Interviewer: The site on this betaproteobacterial helix-turn-helix transcriptional regulator mixes exposed aromatic and aliphatic side chains with charged ones, many of them arginines. How does a binder cover the greasy parts while accommodating the charges?

The target sequence is: MEPAEAFGRALRQRRREVGFSQEKLALSAGTERVYVSWLESGKRQPTFGMIVKLAGALGCSAADIVADAEMLLVSSRA

The starting design, a 94-residue minibinder, is: SSPSSLSKARVLEAYKEASEAFHRYEKKLEELARGAASAAAVAAEEEAFMDALRRMNSVVRDYRRAQGIDDDDDDDDDDYDALMDEMEELLEQQ

Designer: It lays three helices over the site. The first two cover target V34, Y35 and W38, while the acidic third faces the target's arginines and K43. All structures and binding effects here are computed, not measured.

Interviewer: Round one changes Y to K at position 25. What happens?

Designer: Binder Y25 only grazes target T47, yet predicted binding is much weaker with lysine. K25 finds no steady partner, binder Y15 loses its hold on target W38, and binder S19 its hydrogen bond to target R44. The tyrosine may help position the first helix.

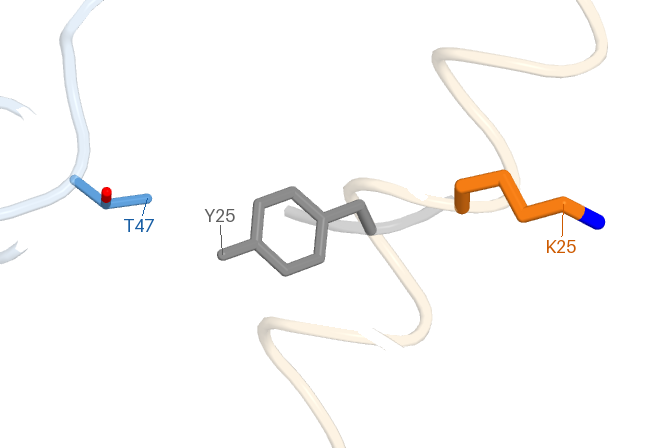
Close-up of Y to K at binder position 25 with target T47, showing the old side chain in gray, the new in orange and the target in blue. These views use one predicted model apiece and draw its polar contacts as dashes; the description keeps to bonds found in a majority of the models.

Interviewer: What about L to N at position 53?

Designer: Binder L53 rests against target E32, V34 and Y35. Predicted affinity is far lower after the mutation. Asparagine keeps E32 and V34 but loses Y35, and its polar amide is probably a poor cover for this hydrophobic patch.

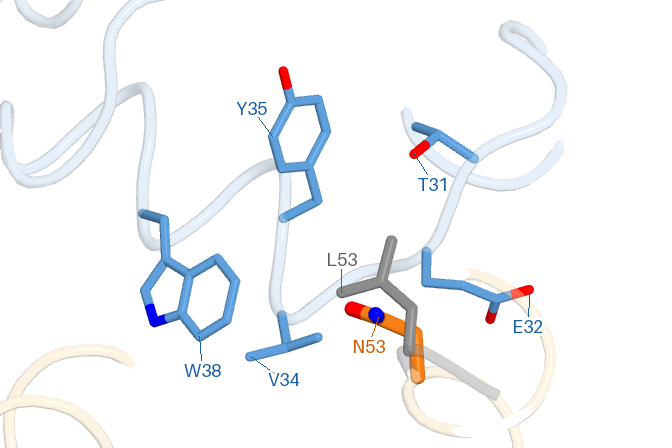
L to N at binder position 53, with target E32, V34, Y35 and W38.

Interviewer: Round three combines A to L at position 18, L to M at 53, R to M at 61 and E to Q at 88.

Designer: Beforehand, A18 brushes target W38, L53 covers its patch, R61 pairs with target E23, and E88 touches target K43 and pairs with R44. The set is expected to hurt. L18 reaches target V34 and W38, and M53 keeps leucine's partners, but the salt bridges from positions 61 and 88 go, as does S19's hydrogen bond. No single mutation can be blamed.

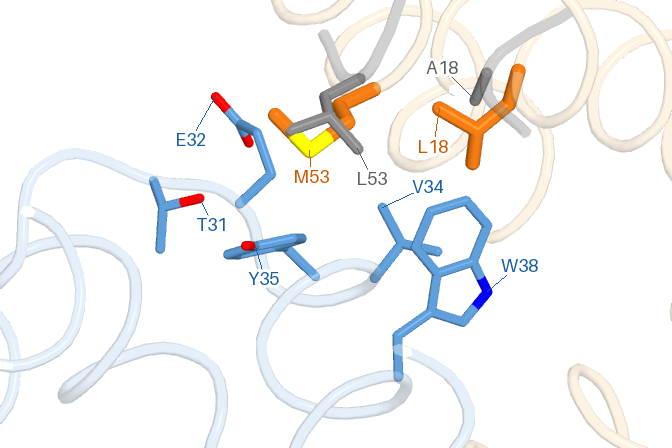
L to M at binder position 53 and A to L at 18, with target V34, Y35 and W38.

Interviewer: And Y to W at position 15?

Designer: Binder Y15 both leans on target W38 and hydrogen-bonds to it. Predicted binding is much weaker. The new ring still touches W38, but the hydrogen bond disappears and packing around target V34 shifts. Tyrosine's size and hydroxyl seem to suit this spot.

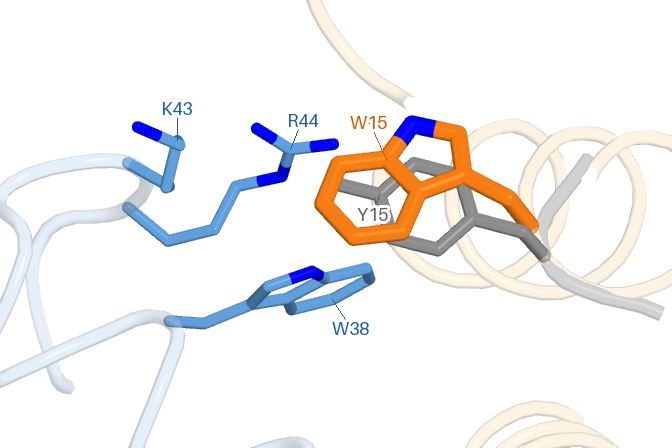
Y to W at binder position 15, with target W38, K43 and R44.

Interviewer: How does R to H at position 61 fare?

Designer: Binder R61 forms a salt bridge with target E23. Predicted affinity is about the same, so arginine stays. Histidine makes no lasting contact, suggesting that the bridge adds little, as is common when water competes for the charges.

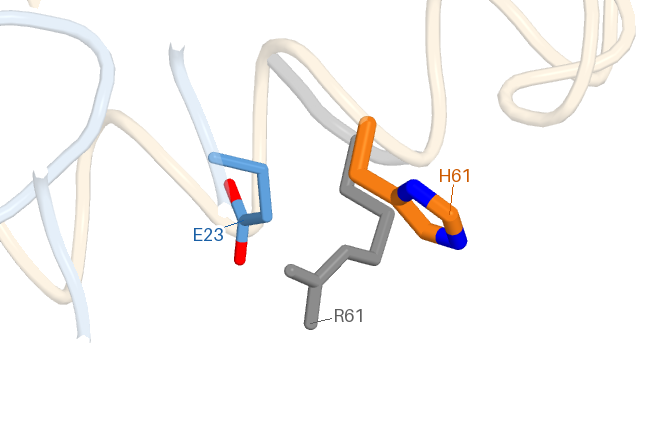
R to H at binder position 61, with target E23.

Interviewer: Round six reverses a charge, D to R at position 77.

Designer: Binder D77 pairs with target R12, R15 and R16, touches Q22 and lies near the like-charged E40. Predicted binding hardly changes, and aspartate is kept. R77 has no stable target contact. Relief from E40 might offset some of the loss, but the contacts don't really explain this tolerance.

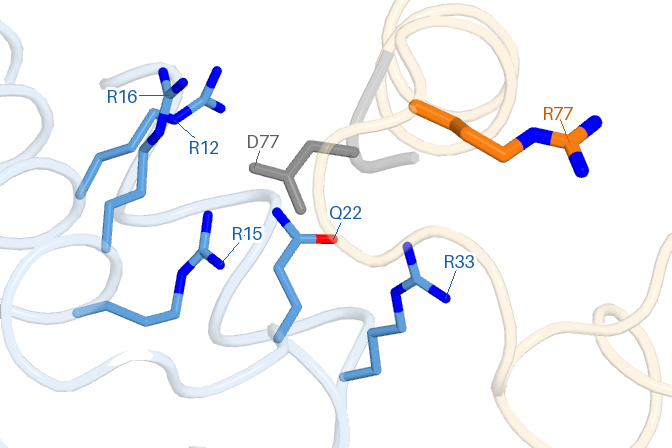
D to R at binder position 77, with target R12, R15, R16 and Q22.

Interviewer: Next come Y to W at position 15, Y to T at 25, L to G at 53 and M to Q at 84.

Designer: The old residues touch target W38, T47, the patch around Y35, and V34, respectively. Predicted affinity is far lower. No reliable bound arrangement emerges, so new contacts can't be read. The tryptophan was already costly alone, and glycine probably removes packing and loosens the helix.

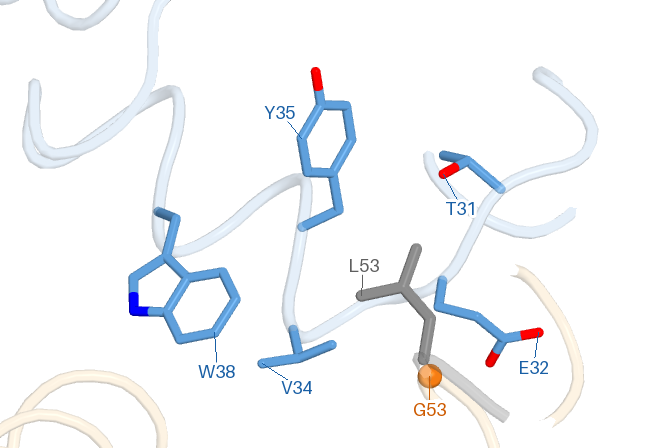
L to G at binder position 53, with target E32, V34, Y35 and W38.

Interviewer: What does F to M at position 49 do?

Designer: Binder F49 lies against target Y35 and W38. The mutation is expected to make little difference and isn't adopted. Methionine holds neither contact steadily, so this ring appears dispensable, perhaps because binder F22 covers the same residues.

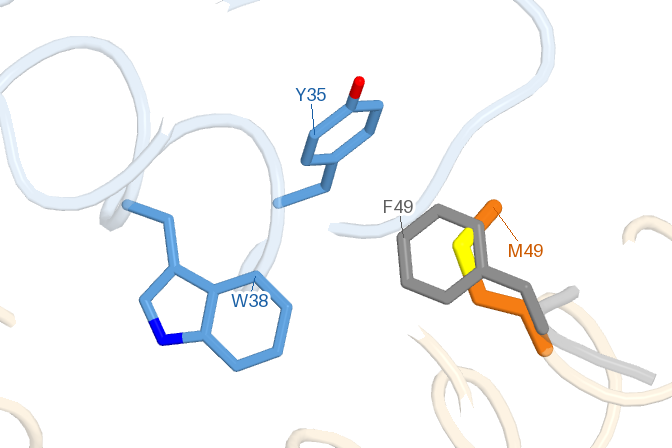
F to M at binder position 49, with target Y35 and W38.

Interviewer: And D to S at position 81?

Designer: Binder D81 pairs with target R12 and hydrogen-bonds to Q22 and S37. Predicted binding is weaker. Serine keeps only the bond to Q22, and binder D77 shifts partners. A carboxylate seems to tie this polar cluster together as a short hydroxyl cannot.

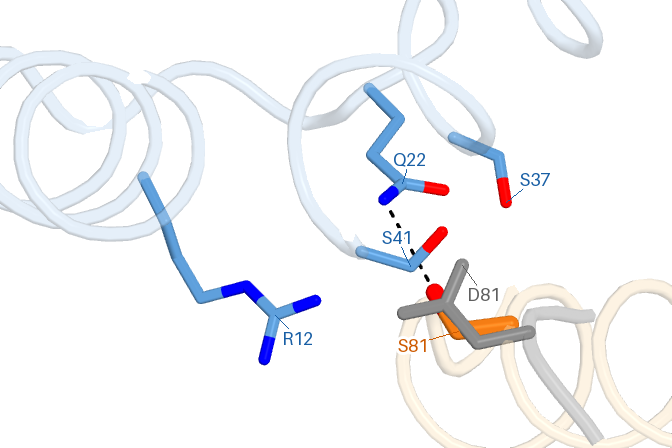
D to S at binder position 81, with target R12, Q22 and S37.

Interviewer: Round ten changes E to H at position 26.

Designer: Binder E26 has no regular partner on the target. Predicted affinity is higher, making this the best design so far. H26 only lightly touches target Q45 and T47, which hardly explains the gain. A largely neutral ring may suit those uncharged neighbours better than an acid.

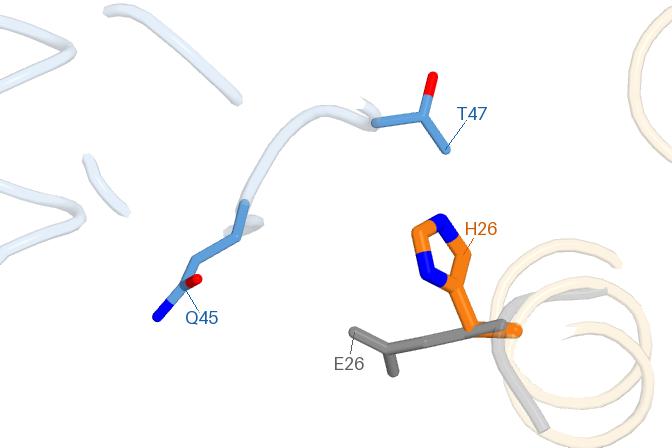
E to H at binder position 26, with target Q45 and T47.

Interviewer: With H26 in place, what about Y to L at position 15, F to D at 22, F to W at 49 and D to N at 75?

Designer: Y15, F22 and F49 surround target W38. Both phenylalanines also touch target Y35, F22 reaches R44, and D75 sits free in a loop. Together the mutations are expected to hurt. D22 gains a salt bridge to R44 but loses Y35, L15 lacks the hydrogen bond, and W49 keeps only Y35. The new charge pair may not repay the disrupted aromatic packing.

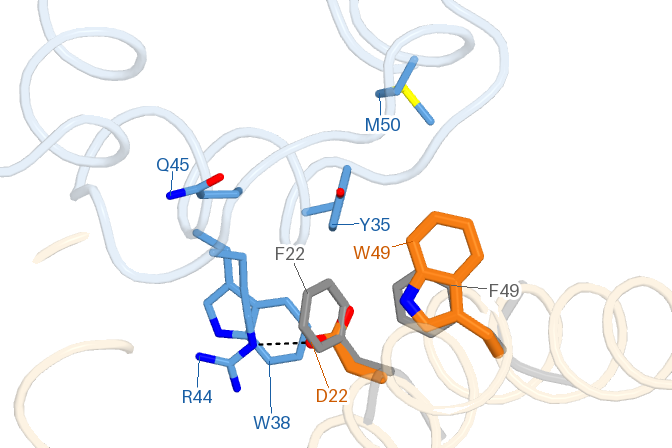
F to D at binder position 22 and F to W at 49, with target Y35, W38 and R44.

Interviewer: And D to T at position 75, alone?

Designer: That binder aspartate has no steady hold on the target. Predicted binding is essentially unchanged, so it stays. Threonine finds no partner either, which is the likely reason.

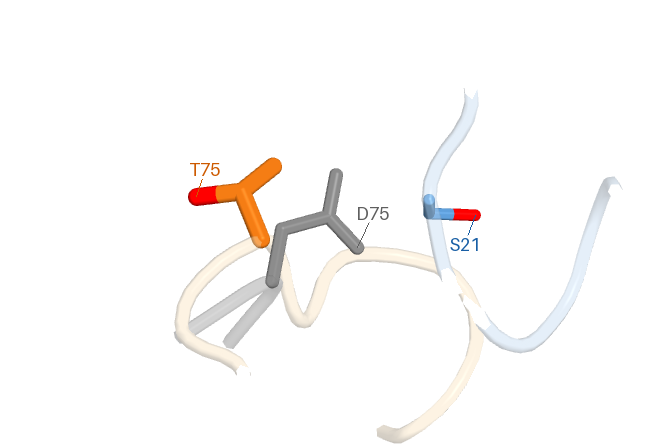
D to T at binder position 75, with target S21.

Interviewer: Round thirteen is Y to D at position 80.

Designer: Binder Y80 spans target R33, V34 and S37 and hydrogen-bonds to the V34 backbone. Predicted affinity is lower. Aspartate trades all that for a salt bridge to R33, and binder D81 loses its bond to target Q22. The ring's shape and hydroxyl appear to be worth more than a matching charge.

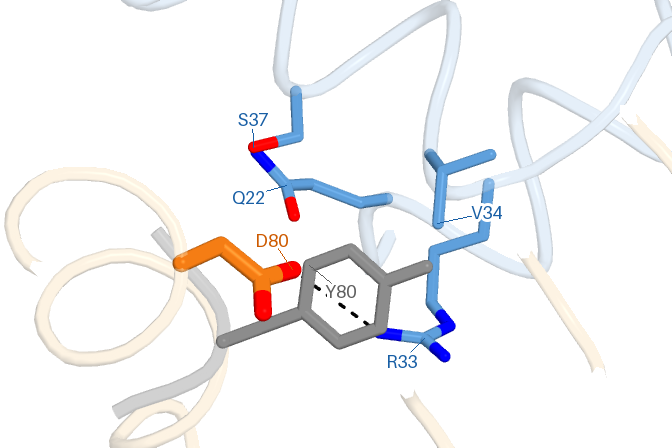
Y to D at binder position 80, with target R33, V34 and S37.

Interviewer: What about S to I at position 19, F to M at 49, D to T at 76 and D to W at 77?

Designer: S19 hydrogen-bonds to target R44, F49 touches target Y35 and W38, D76 skims target R33, and D77 pairs with target R15 and R16. Predicted binding is weaker. I19 settles against W38 and R44, and W77 against target R12, while M49 and T76 make no lasting contact. Methionine was neutral alone, which points toward the other mutations or the combination.

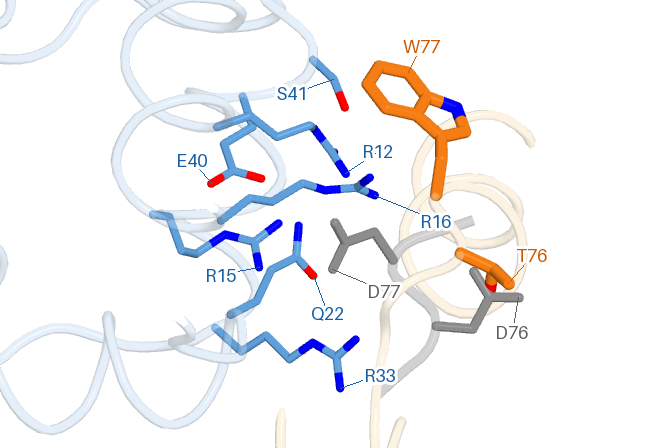
D to W at binder position 77 and D to T at 76, with target R12, R15, R16 and R33.

Interviewer: Then S to A at position 19, H to D at 23, M to A at 56 and E to D at 88?

Designer: S19 bonds to target R44, H23 grazes it, M56 rests on target V34, and E88 touches target K43 while pairing with R44. The set is expected to help and becomes the best design so far. A19 now meets target W38, D88 pairs with K43, A56 just brushes V34, and D23 has no steady partner. Binder N57 gains a hydrogen bond to the backbone of target R33, and binder D71 a salt bridge to its side chain. Smaller residues may let the helices seat better, though no mutation can claim the credit.

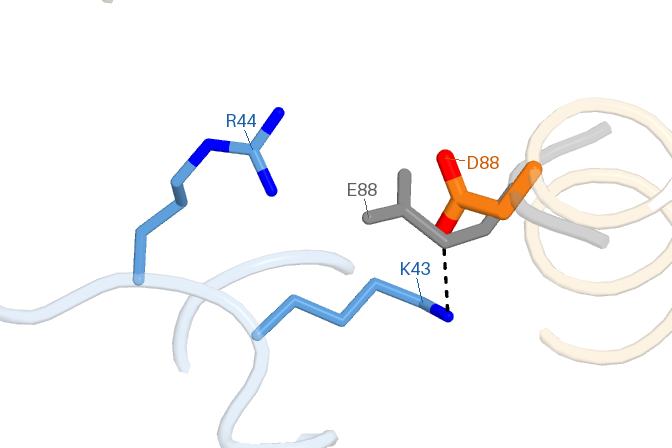
E to D at binder position 88, with target K43 and R44.

Interviewer: From that design, what does L to A at position 32 do?

Designer: Binder L32 makes no consistent contact with the target. Predicted affinity holds about level, and leucine is retained. Alanine makes none either, so the position is probably too remote to matter.

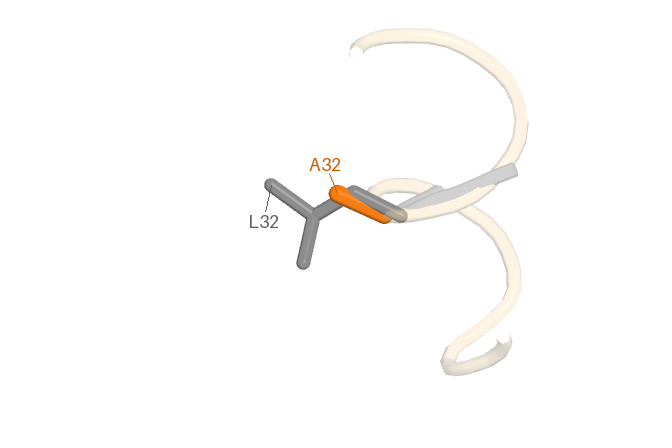
L to A at binder position 32, with no target residue close enough to draw.

Interviewer: Round seventeen brings A to V at position 19, F to V at 22, Y to D at 80 and M to V at 84.

Designer: A19 touches target W38, F22 covers target Y35, W38 and R44, and Y80 and M84 both meet target V34. Predicted binding is much weaker. V19 keeps W38, but V22 loses Y35, D80 holds only target R33, and V84 shifts to W38 and target K43. Binder L53 also leaves V34. Uncovering that valine is a plausible cause, and D80 was already unfavorable alone.

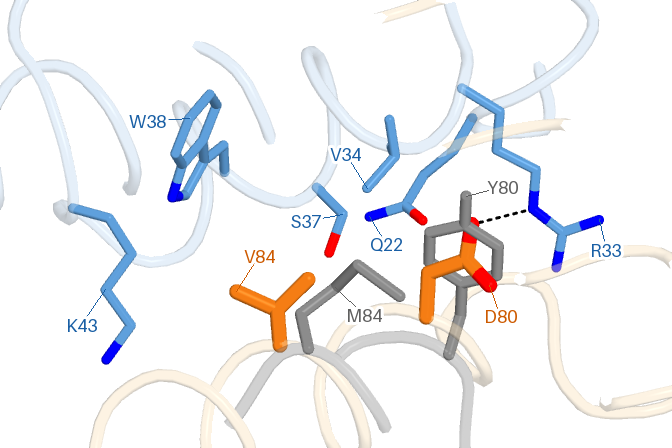
Y to D at binder position 80 and M to V at 84, with target R33, V34, W38 and K43.

Interviewer: And A to V at position 18, A to L at 19, L to E at 53 and Y to W at 80?

Designer: The alanines border target W38, while L53 and Y80 flank target V34. This combination is expected to hurt badly. V18 and L19 both touch W38, but E53 loses V34, and W80 loses target S37 and the backbone hydrogen bond. Placing an acid beside target E32 probably adds to the cost, though the effects can't be separated.

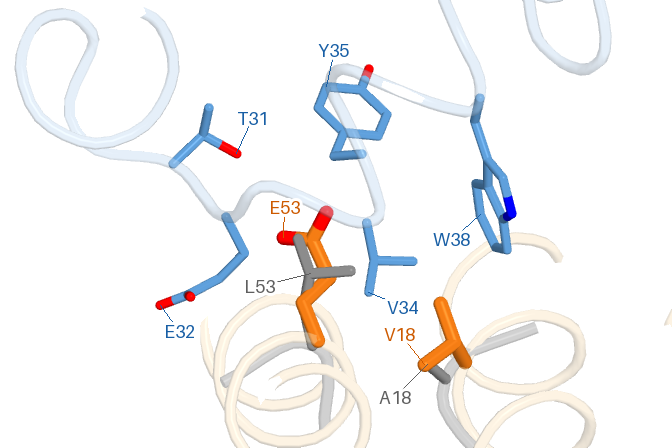
L to E at binder position 53 and A to V at 18, with target E32, V34, Y35 and W38.

Interviewer: Which design comes out best overall?

Designer: The one from round fifteen, carrying E to H at position 26, S to A at 19, H to D at 23, M to A at 56 and E to D at 88. Its predicted binding is much stronger than the starting design's, and its interface is modelled with confidence.

Its sequence is: SSPSSLSKARVLEAYKEAAEAFDRYHKKLEELARGAASAAAVAAEEEAFMDALRRANSVVRDYRRAQGIDDDDDDDDDDYDALMDEMDELLEQQ

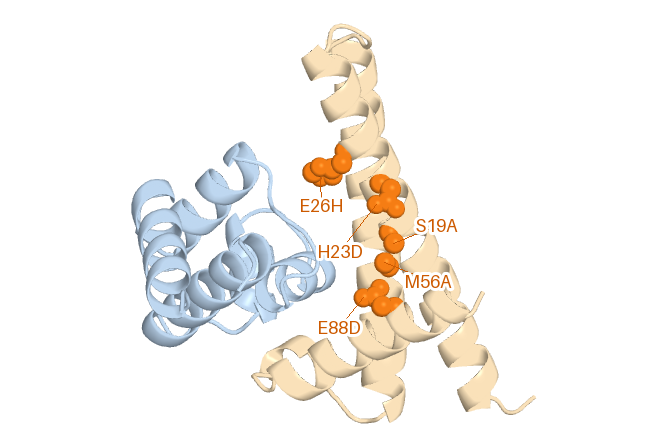
The final complex, with the target pale blue, the binder pale orange and side chains that differ from the start as orange spheres.

Interviewer: So what does this target want from a binder?

Designer: The predictions favor close cover of target V34, Y35 and W38. On the binder, that means hydrogen-bonding tyrosines at 15 and 80, hydrophobic leucine at 53 and probably phenylalanine at 22. They also favor tyrosine at 25, histidine at 26 and a carboxylate at 81 facing target R12, Q22 and S37. Small residues at 19 and 56 and aspartates at 23 and 88 are supported only as a group. Positions 32, 49, 61, 75 and 77 each tolerate a substitution, so not every visible contact is essential. The predictions argue against polar residues at 53, tryptophan at 15, and trading an aromatic ring on the hydrophobic patch for a salt bridge.